# Editing a minibinder against ribosomal protein uL24

The target is large ribosomal subunit protein uL24 from Gemmatimonadota.

Target sequence: MTRKKLSVRTGDTVRVIAGNYAGAQGQVLRTIPSRGLVVVQDVNMRKHHKRPVANARGGVTEGGIVTYEEPISVSNVMLLCPQCDEPSRVRRQRDADGTIERICKRCDHPIPMAG

Starting binder sequence: SRQREYIFQLGQILDEMDDLIENHEELEEEEEDPEKLRRIKERLMEKFREAARRFRAIFKKVEDEEKRRELEEQFEEIEALVKKLKEKIERKMQ

Predicted complex (target, then binder):
């Protein structure tokens, strides 16, 4: 099994530390572990053309241009630890009941599951 | 927007399914008793089916075809991993 295990999860706050968007900060909207990618709020925006569609009430949704965040490399981001408020690396630790926790390497506090 | 909220919720469910795989891989690795392995398999499949139902219910509301393709591909990769783990547990139960 060649699955990647990412240090960040949907709902985490991250800082972009490299690449075109270095210095940006936002919430992780989605992770794509198989490709080593993450989607971060307000980072790498791209326009999508939304077509009008019929809705369940018999009306039509408004078409137009919407913007979505496109994926960036997870190597360009670092988790912002909610306890110490610093970009931090994590270590993974298994609890007695088998649950995997992420522990901030800077302050040794658990990173809560977002969401 | 509601579309962005759906995509976010789907991302959380995908993370949940990844956690199921990781947690149950750890449990299988440490367990040798066939009866306990059977229970690990049953819990894995029960939780995965529940998460998959929630995923599909929200997925049908996503309108952007490119986002639908991306999310479906990710979900299918997770399904394959769950199947592989299920089969690994079954082999160890023999």
């Amino acid at each position: 099994m060649t699955r990647k295990k990412l240090s960040v999860r949907t709902g985490d706050t991250v800082r972009v530390i490299a690449g075109n968007y270095a210095g940006a900060q936002g919430q992780v909207l989605r992770t794509i572990p198989s490709r080593g990618l993450v989607v971060v709020q307000d980072v790498n925006m791209r326009k999508h053309h939304k077509r009008p569609v019929a809705n369940a009430r018999g009306g039509v949704t408004e078409g137009g241009i919407v913007t979505y965040e496109e994926p960036i490399s997870v190597s360009n981001v670092m988790l912002l630890c909610p306890q110490c408020d610093e970009p931090s690396r994590v270590r993974r630790q298994r609890d007695a009941d088998g649950t995997i926790e992420r522990i901030c390497k800077r302050c040794d506090h658990p990173i809560p599951m977002a969401g | 927007s509601r579309q962005r909220e759906y995509i976010f919720q789907l991302g959380q469910i995908l993370d949940e399914m990844d956690d199921l795989i990781e947690n149950h891989e750890e449990l299988e690795e440490e367990e040798e008793d066939p009866e306990k392995l059977r229970r690990i398999k049953e819990r894995l499949m029960e939780k995965f089916r529940e998460a998959a139902r929630r995923f599909r219910a929200i997925f049908k509301k996503v309108e952007d075809e490119e986002k639908r393709r991306e999310l479906e591909e990710q979900f299918e990769e997770i399904e394959a991993l769950v199947k592989k783990l299920k089969e690994k547990i079954e082999r160890k139960m023999q």

All structures and changes in binding described here are computed predictions, not measurements.

## p.Glu22Ser/p.Asn23Asp/p.Arg56Lys/p.Glu63Trp

Predicted affinity rises with these edits, and the variant replaces the starting binder as the template for further editing. Binder position 22 trades salt bridges with target Lys5 and Arg92 for a hydrogen bond to Arg3. The bridge to target Lys50 passes from binder position 63 to Asp64, while positions 23 and 56 make little or no contact. No single edit can be credited.

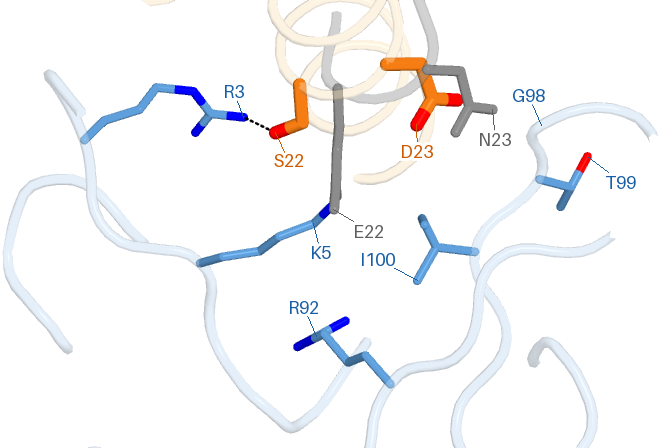
Binder edits p.Glu22Ser/p.Asn23Asp near target Arg3, Lys5, Arg92 and Ile100, with old side chains gray, new ones orange and target residues blue. Dashes in these pictures mark polar contacts in a single prediction; the description keeps to bonds found in a majority of the models.

## p.Asp64Ala/p.Gln74Leu

This pair makes predicted affinity fall sharply. In the binder's loop, alanine loses Asp64's contacts with target Lys50 and Tyr68. In helix 3, leucine cannot reproduce Gln74's hydrogen bonds to target Arg30 and the Thr31 backbone. The binder shifts, plausibly because polar anchors are gone.

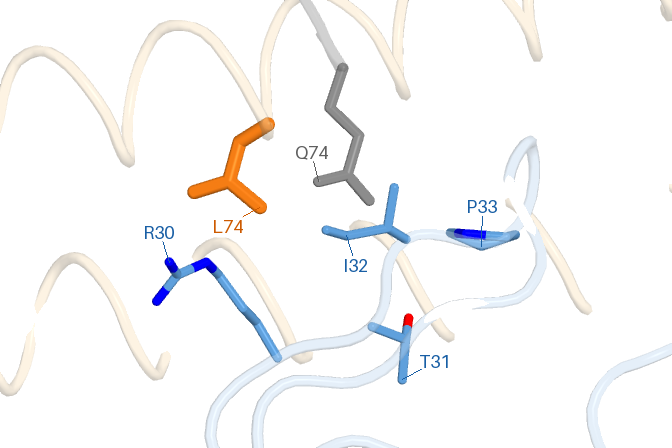
Binder edit p.Gln74Leu beside target Arg30, Thr31 and Ile32.

## p.Arg4Phe/p.Asp15Gln/p.Asp23Glu/p.Lys67Arg

Predicted affinity falls far below the template's. Binder Phe4 rests against target Leu29 but forfeits the salt bridge to Glu69, and binder Gln15 retains only part of aspartate's hydrogen bonding to target Thr10. A new bridge from binder Arg67 to target Glu70 apparently cannot compensate.

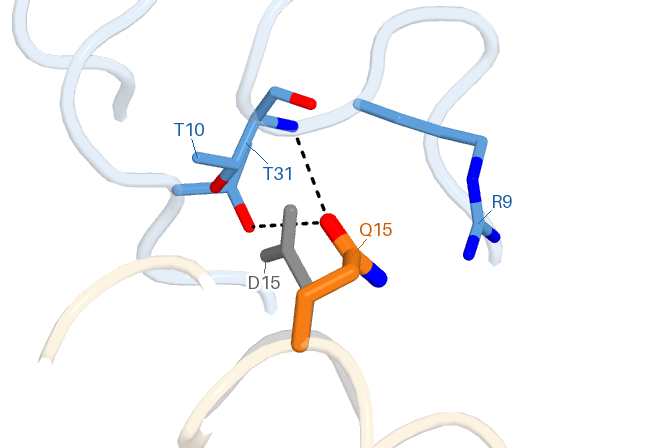
Binder edit p.Asp15Gln with target Arg9, Thr10 and Thr31.

## p.Asp15Tyr/p.Ile21Asp/p.Trp63His/p.Asp64Gln

The result is a large fall in predicted affinity, and the binder cannot be placed reliably. In the template, Asp15 hydrogen-bonds to target Thr10 and Thr31, an arrangement bulky tyrosine might disrupt. Replacing binder Ile21 and Asp64, which contact target Arg3 and Lys50 respectively, could also matter.

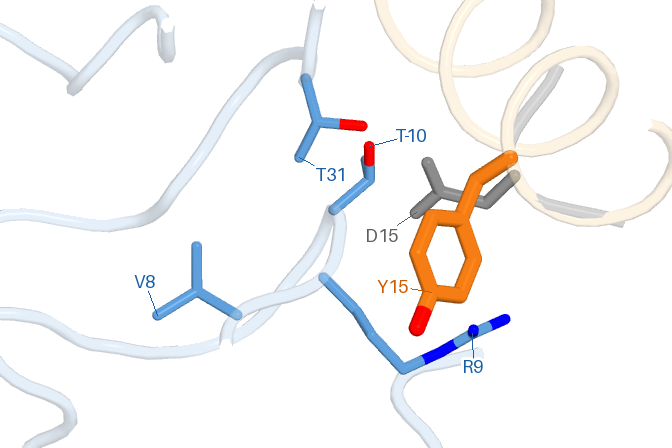
Binder edit p.Asp15Tyr overlaid on the template's pose, near target Thr10 and Thr31.

## p.Arg4Glu/p.Glu70Gln

Here predicted affinity falls steeply. Reversing the charge at binder position 4 removes its salt bridge to target Glu69. Binder Gln70 hydrogen-bonds to target Arg30 but lacks the charge that paired with it before. Either lost attraction could account for the result.

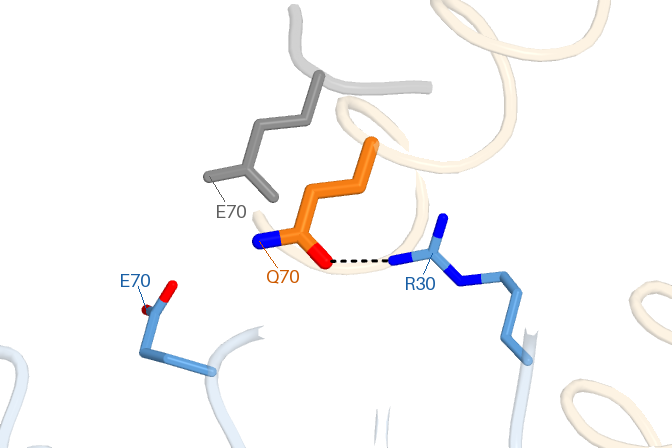
Binder edit p.Glu70Gln near the target's Arg30 and Glu70.

## p.Asp15His/p.Asp19Tyr

Replacing both aspartates sends predicted affinity far down and leaves the binding geometry uncertain. In the template, Asp15 bonds to target Thr10 and Thr31, and binder Asp19 pairs with target Arg9. Aromatic rings probably substitute poorly for these compact acids.

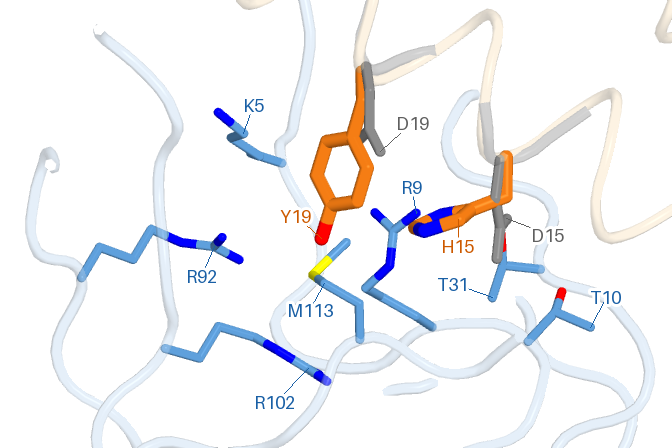
Binder edits p.Asp15His/p.Asp19Tyr overlaid on the template's pose, near target Arg9, Thr10 and Thr31.

## p.Ser22Tyr/p.Asp64Glu

Predicted affinity falls heavily, with no dependable model of the complex. Tyrosine may crowd the spot where binder Ser22 meets target Arg3 and Lys5. Alternatively, the longer acid at binder position 64 may fit poorly between target Lys50 and Tyr68.

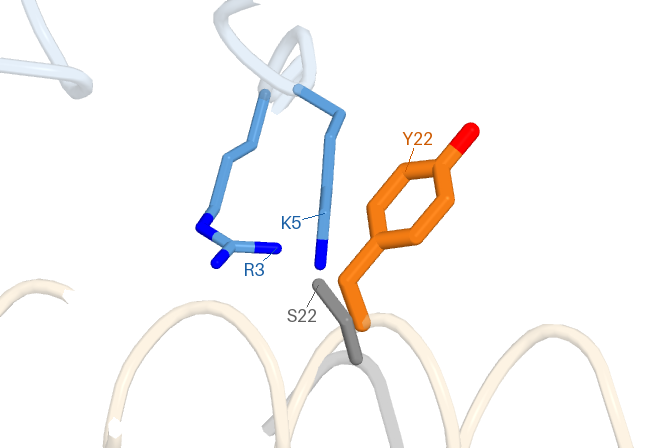
Binder edit p.Ser22Tyr beside target Arg3 and Lys5.

## p.Ser22Asp/p.Asp23Asn

Predicted affinity holds about level, and the template stays. Binder Asp22 replaces serine's contacts with salt bridges to target Arg3 and Arg92, while binder Asn23 lies against target Gly98. The negative charge simply moves one residue along, which this basic patch seems to tolerate.

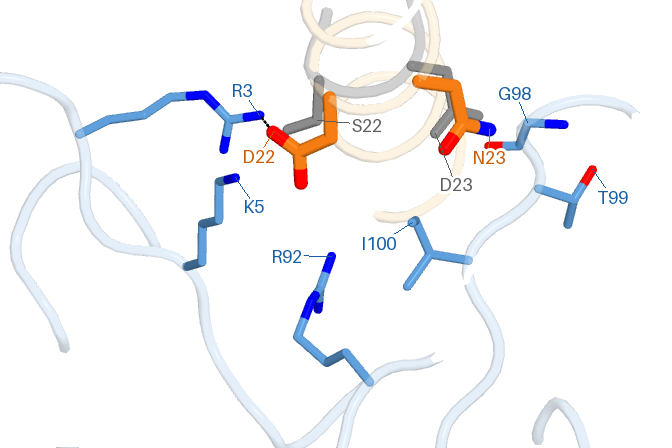
Binder edits p.Ser22Asp/p.Asp23Asn near target Arg3, Arg92 and Gly98.

## p.Arg4Lys/p.Asp18Ser/p.Ile21Lys/p.Glu25Lys

Together these edits cause a large fall in predicted affinity. Binder Lys4 touches target Tyr68 instead of bridging to Glu69, and binder positions 18, 21 and 25 all lose contact with target Arg3. Making this stretch of helix 1 more positive likely repels that arginine.

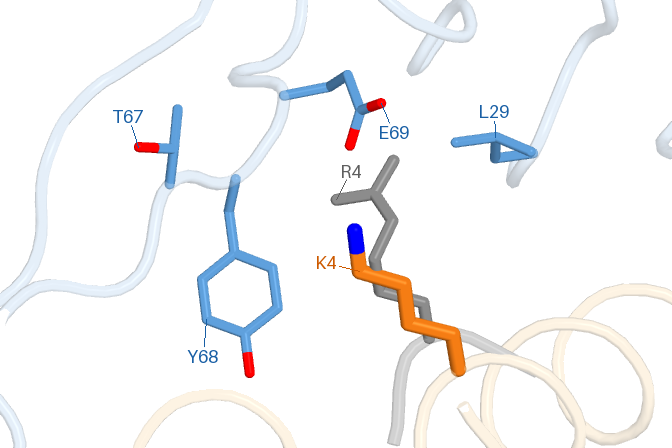
Binder edit p.Arg4Lys near target Tyr68 and Glu69.

## p.Gly11Ser/p.Ile21Val

Predicted affinity rises, and both edits enter the template. Binder Gly11 offered a backbone hydrogen bond to target Thr10, whereas serine nestles against both Thr10 and Arg30. Binder Val21 keeps isoleucine's contact with target Arg3. Filling a small gap at position 11 is a plausible explanation, though the edits are not separated here.

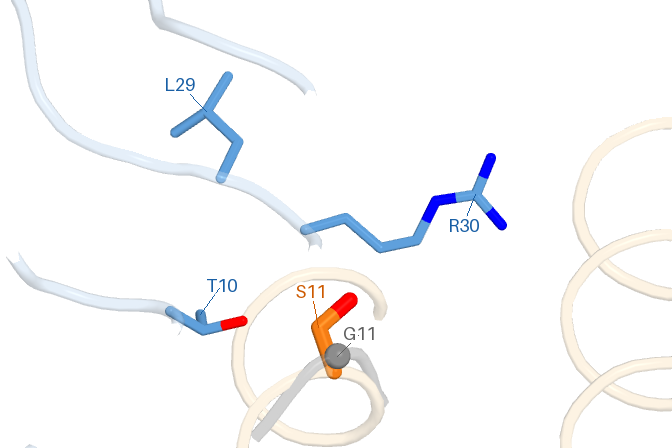
Binder edit p.Gly11Ser with target Thr10, Leu29 and Arg30.

## p.Ser22Asp/p.Leu81Arg

Against the new template, predicted affinity falls. Binder Asp22 forms a salt bridge with target Arg3, but binder Arg81 brings a positive charge to that same arginine, where leucine simply packed. Since Asp22 was tolerated earlier alongside Asn23, repulsion at position 81 is the likelier cause.

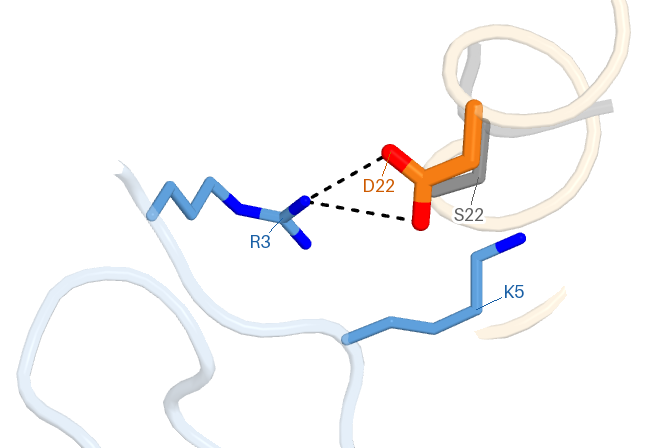
Binder edit p.Ser22Asp beside target Arg3 and Lys5.

## p.Lys67Met/p.Gln74Tyr

This variant leaves predicted affinity essentially unchanged and is not carried forward. Binder Met67 lies against target Arg30 without lysine's like charge. Binder Tyr74 gives up hydrogen bonds to target Arg30 and Thr31 and leans on Pro33. Gains and losses may cancel.

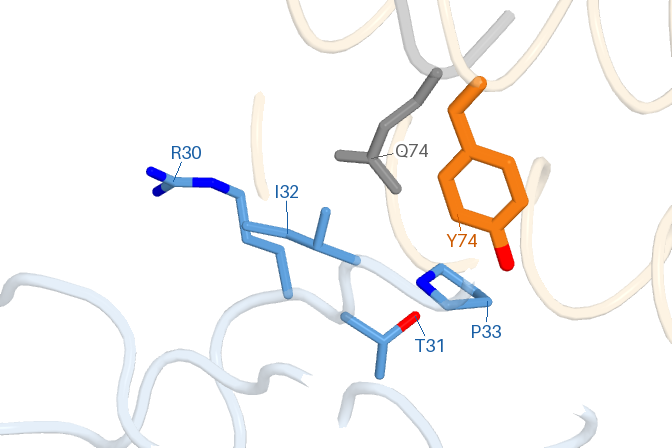
Binder edit p.Gln74Tyr near target Arg30, Thr31 and Pro33.

## p.Asp18Val/p.Glu73Trp

A steep fall in predicted affinity follows. Binder Asp18 and Glu73 formed salt bridges with target Arg3 and Arg35 respectively, and neither hydrophobic replacement finds a lasting contact. Binder Ser22 also loses its bond to target Arg3, suggesting that Asp18 helps position that arginine.

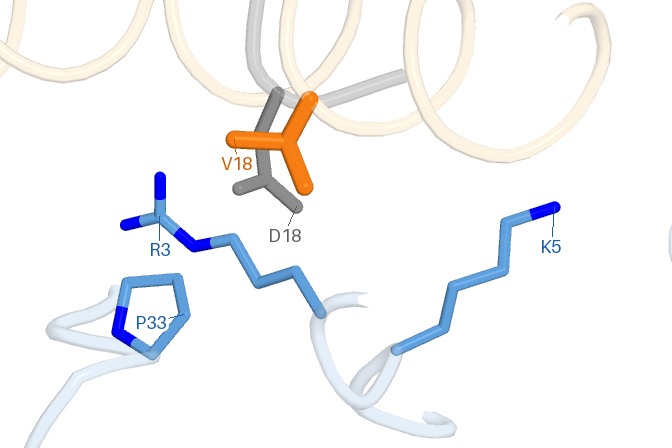
Binder edit p.Asp18Val with target Arg3, Lys5 and Pro33.

## p.Glu26Ala/p.Glu30Asp/p.Asp64Leu/p.Lys67Arg

Predicted affinity falls by a wide margin. Binder Ala26 loses salt bridges to target Arg92 and Arg94, and binder Leu64 loses polar bonds to target Lys50 and Tyr68. These losses look most suspect, since binder Asp30 still pairs with target Arg94 and position 67 keeps its charge.

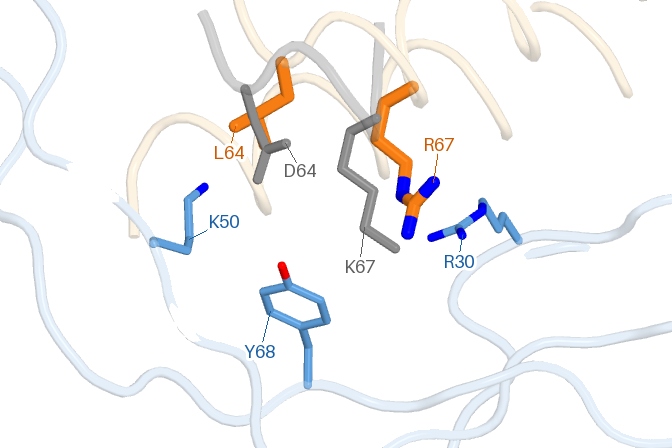
Binder edits p.Asp64Leu/p.Lys67Arg near target Arg30, Lys50 and Tyr68.

## p.Phe8Ile/p.Glu26Asp

With these smaller side chains, predicted affinity falls sharply. Binder Phe8 covers target Thr10, Gly11, Gln27 and Leu29, whereas isoleucine reaches only Leu29. The shortened acid at binder position 26 switches from target Arg92 and Arg94 to Lys5. Shape and reach appear to matter even when chemical class is preserved.

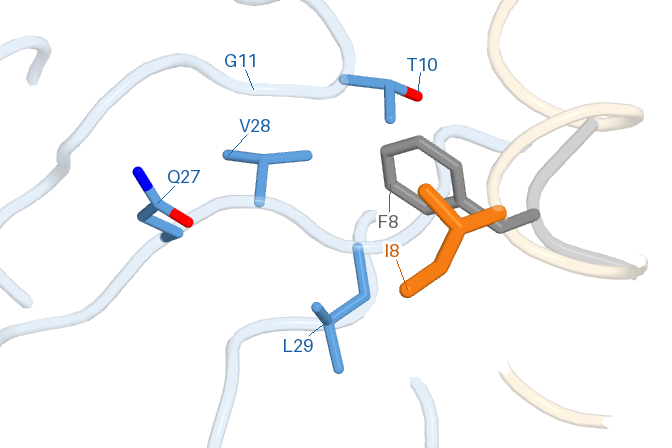
Binder edit p.Phe8Ile near target Thr10, Gly11, Gln27 and Leu29.

## p.Phe8Trp/p.Gln12His/p.Leu71Trp/p.Leu81Trp

Predicted affinity falls greatly, and no trustworthy placement emerges. In the template, Phe8 and Gln12 share target Thr10, binder Leu71 grazes target Arg30, and binder Leu81 meets target Arg3. The larger rings may overcrowd this face, but there are no reliable contacts to confirm it.

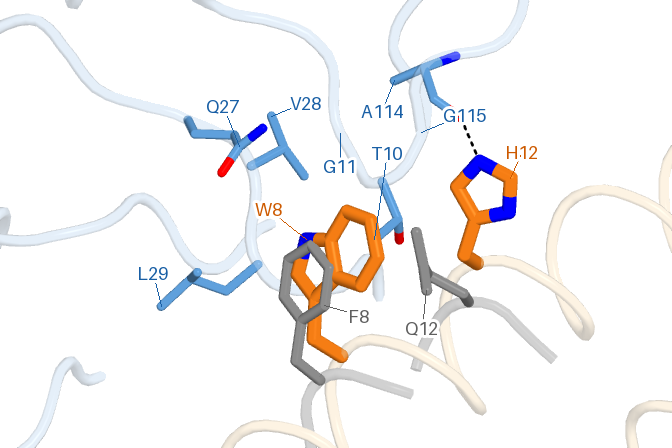
Binder edits p.Phe8Trp/p.Gln12His near target Thr10, Gln27 and Leu29.

## p.Asp18Ile/p.Glu70Arg

This pair brings a severe fall in predicted affinity, with the binder's position unresolved. Binder Asp18 and Glu70 previously paired with target Arg3 and Arg30 respectively. Isoleucine cannot supply the first attraction, and arginine probably turns the second into repulsion.

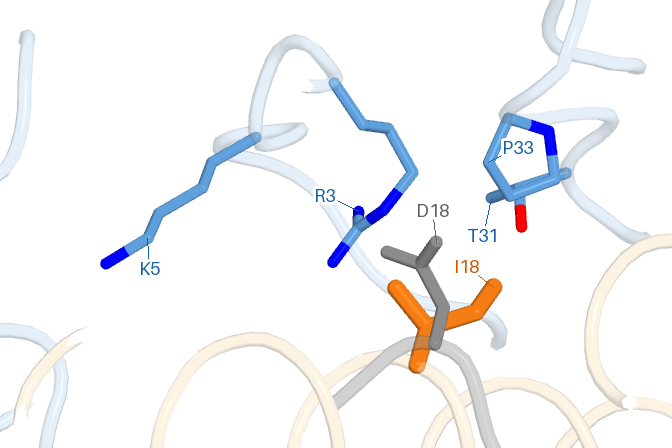
Binder edit p.Asp18Ile near target Arg3, Lys5 and Pro33.

## p.Ser11Gly/p.Ser22Asp/p.Trp63Glu/p.Gln74Tyr

Predicted affinity falls for this combination. Binder Gly11 only brushes target Thr10, binder Glu63 loses tryptophan's contact with target Thr61, and binder Tyr74 again trades hydrogen bonds for packing. Binder Asp22 bridges to target Lys5 and Arg92. Because Asp22 and Tyr74 each appeared in a neutral variant, the reversions at 11 and 63 seem likelier causes.

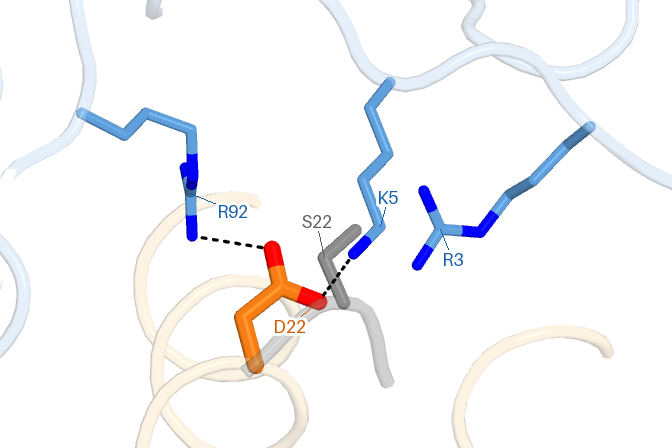
Binder edit p.Ser22Asp with target Arg3, Lys5 and Arg92.

## p.Asp18Trp/p.Leu71Gln

Predicted affinity falls a long way. Binder Trp18 spreads over target Arg3, Pro33 and Ser34 and bonds to the Lys4 backbone, but the Arg3 salt bridge disappears and the binder shifts. Binder Gln71 loses a marginal contact with target Arg30. The added packing apparently cannot replace the charge pairing.

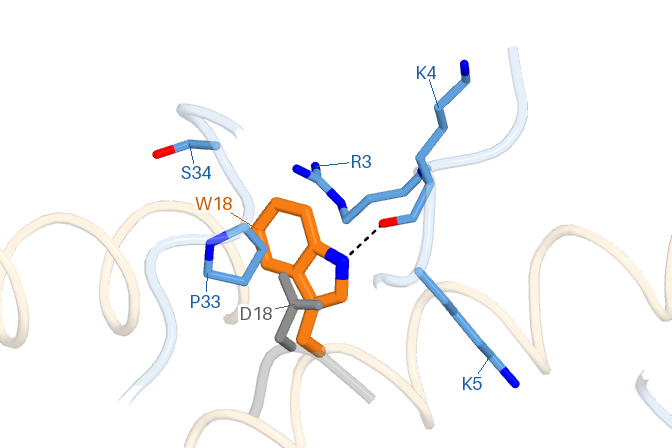
Binder edit p.Asp18Trp near target Arg3, Lys4, Pro33 and Ser34.

## The final design and what the target wants

The best design carries p.Gly11Ser/p.Ile21Val/p.Glu22Ser/p.Asn23Asp/p.Arg56Lys/p.Glu63Trp. Its predicted affinity is far above the starting binder's, and its interface is modelled with confidence.

Final binder sequence: SRQREYIFQLSQILDEMDDLVSDHEELEEEEEDPEKLRRIKERLMEKFREAARRFKAIFKKVWDEEKRRELEEQFEEIEALVKKLKEKIERKMQ

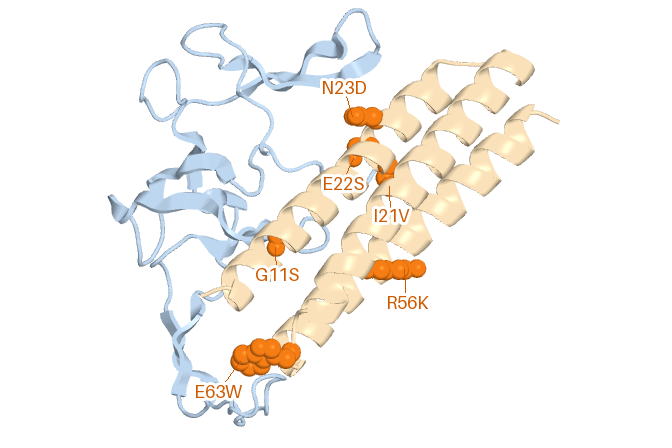
The final complex, with the target pale blue, the binder pale orange and side chains that differ from the start as orange spheres.

The predictions favor an acidic binder face against this largely basic surface. On helix 1, binder Asp18 pairs with target Arg3, Asp19 with target Lys5 and Arg9, and Glu26 with target Arg92 and Arg94. Further along the binder, Asp64, Glu70 and Glu73 meet target Lys50, Arg30 and Arg35 respectively. Binder Arg4 supplies the opposite charge for target Glu69.

They also favor a close fit: binder Phe8 across the patch around target Leu29, Asp15 bonded to target Thr10 and Thr31, and modest side chains at binder positions 11, 21 and 22. Binder positions 67 and 74 show some latitude, accepting methionine and tyrosine together.

Since the edits came in groups, each positional preference is an inference. Overall, the predictions argue against removing the binder's paired charges, placing positive residues beside target arginines, and putting bulky rings at binder positions 15, 18 or 22.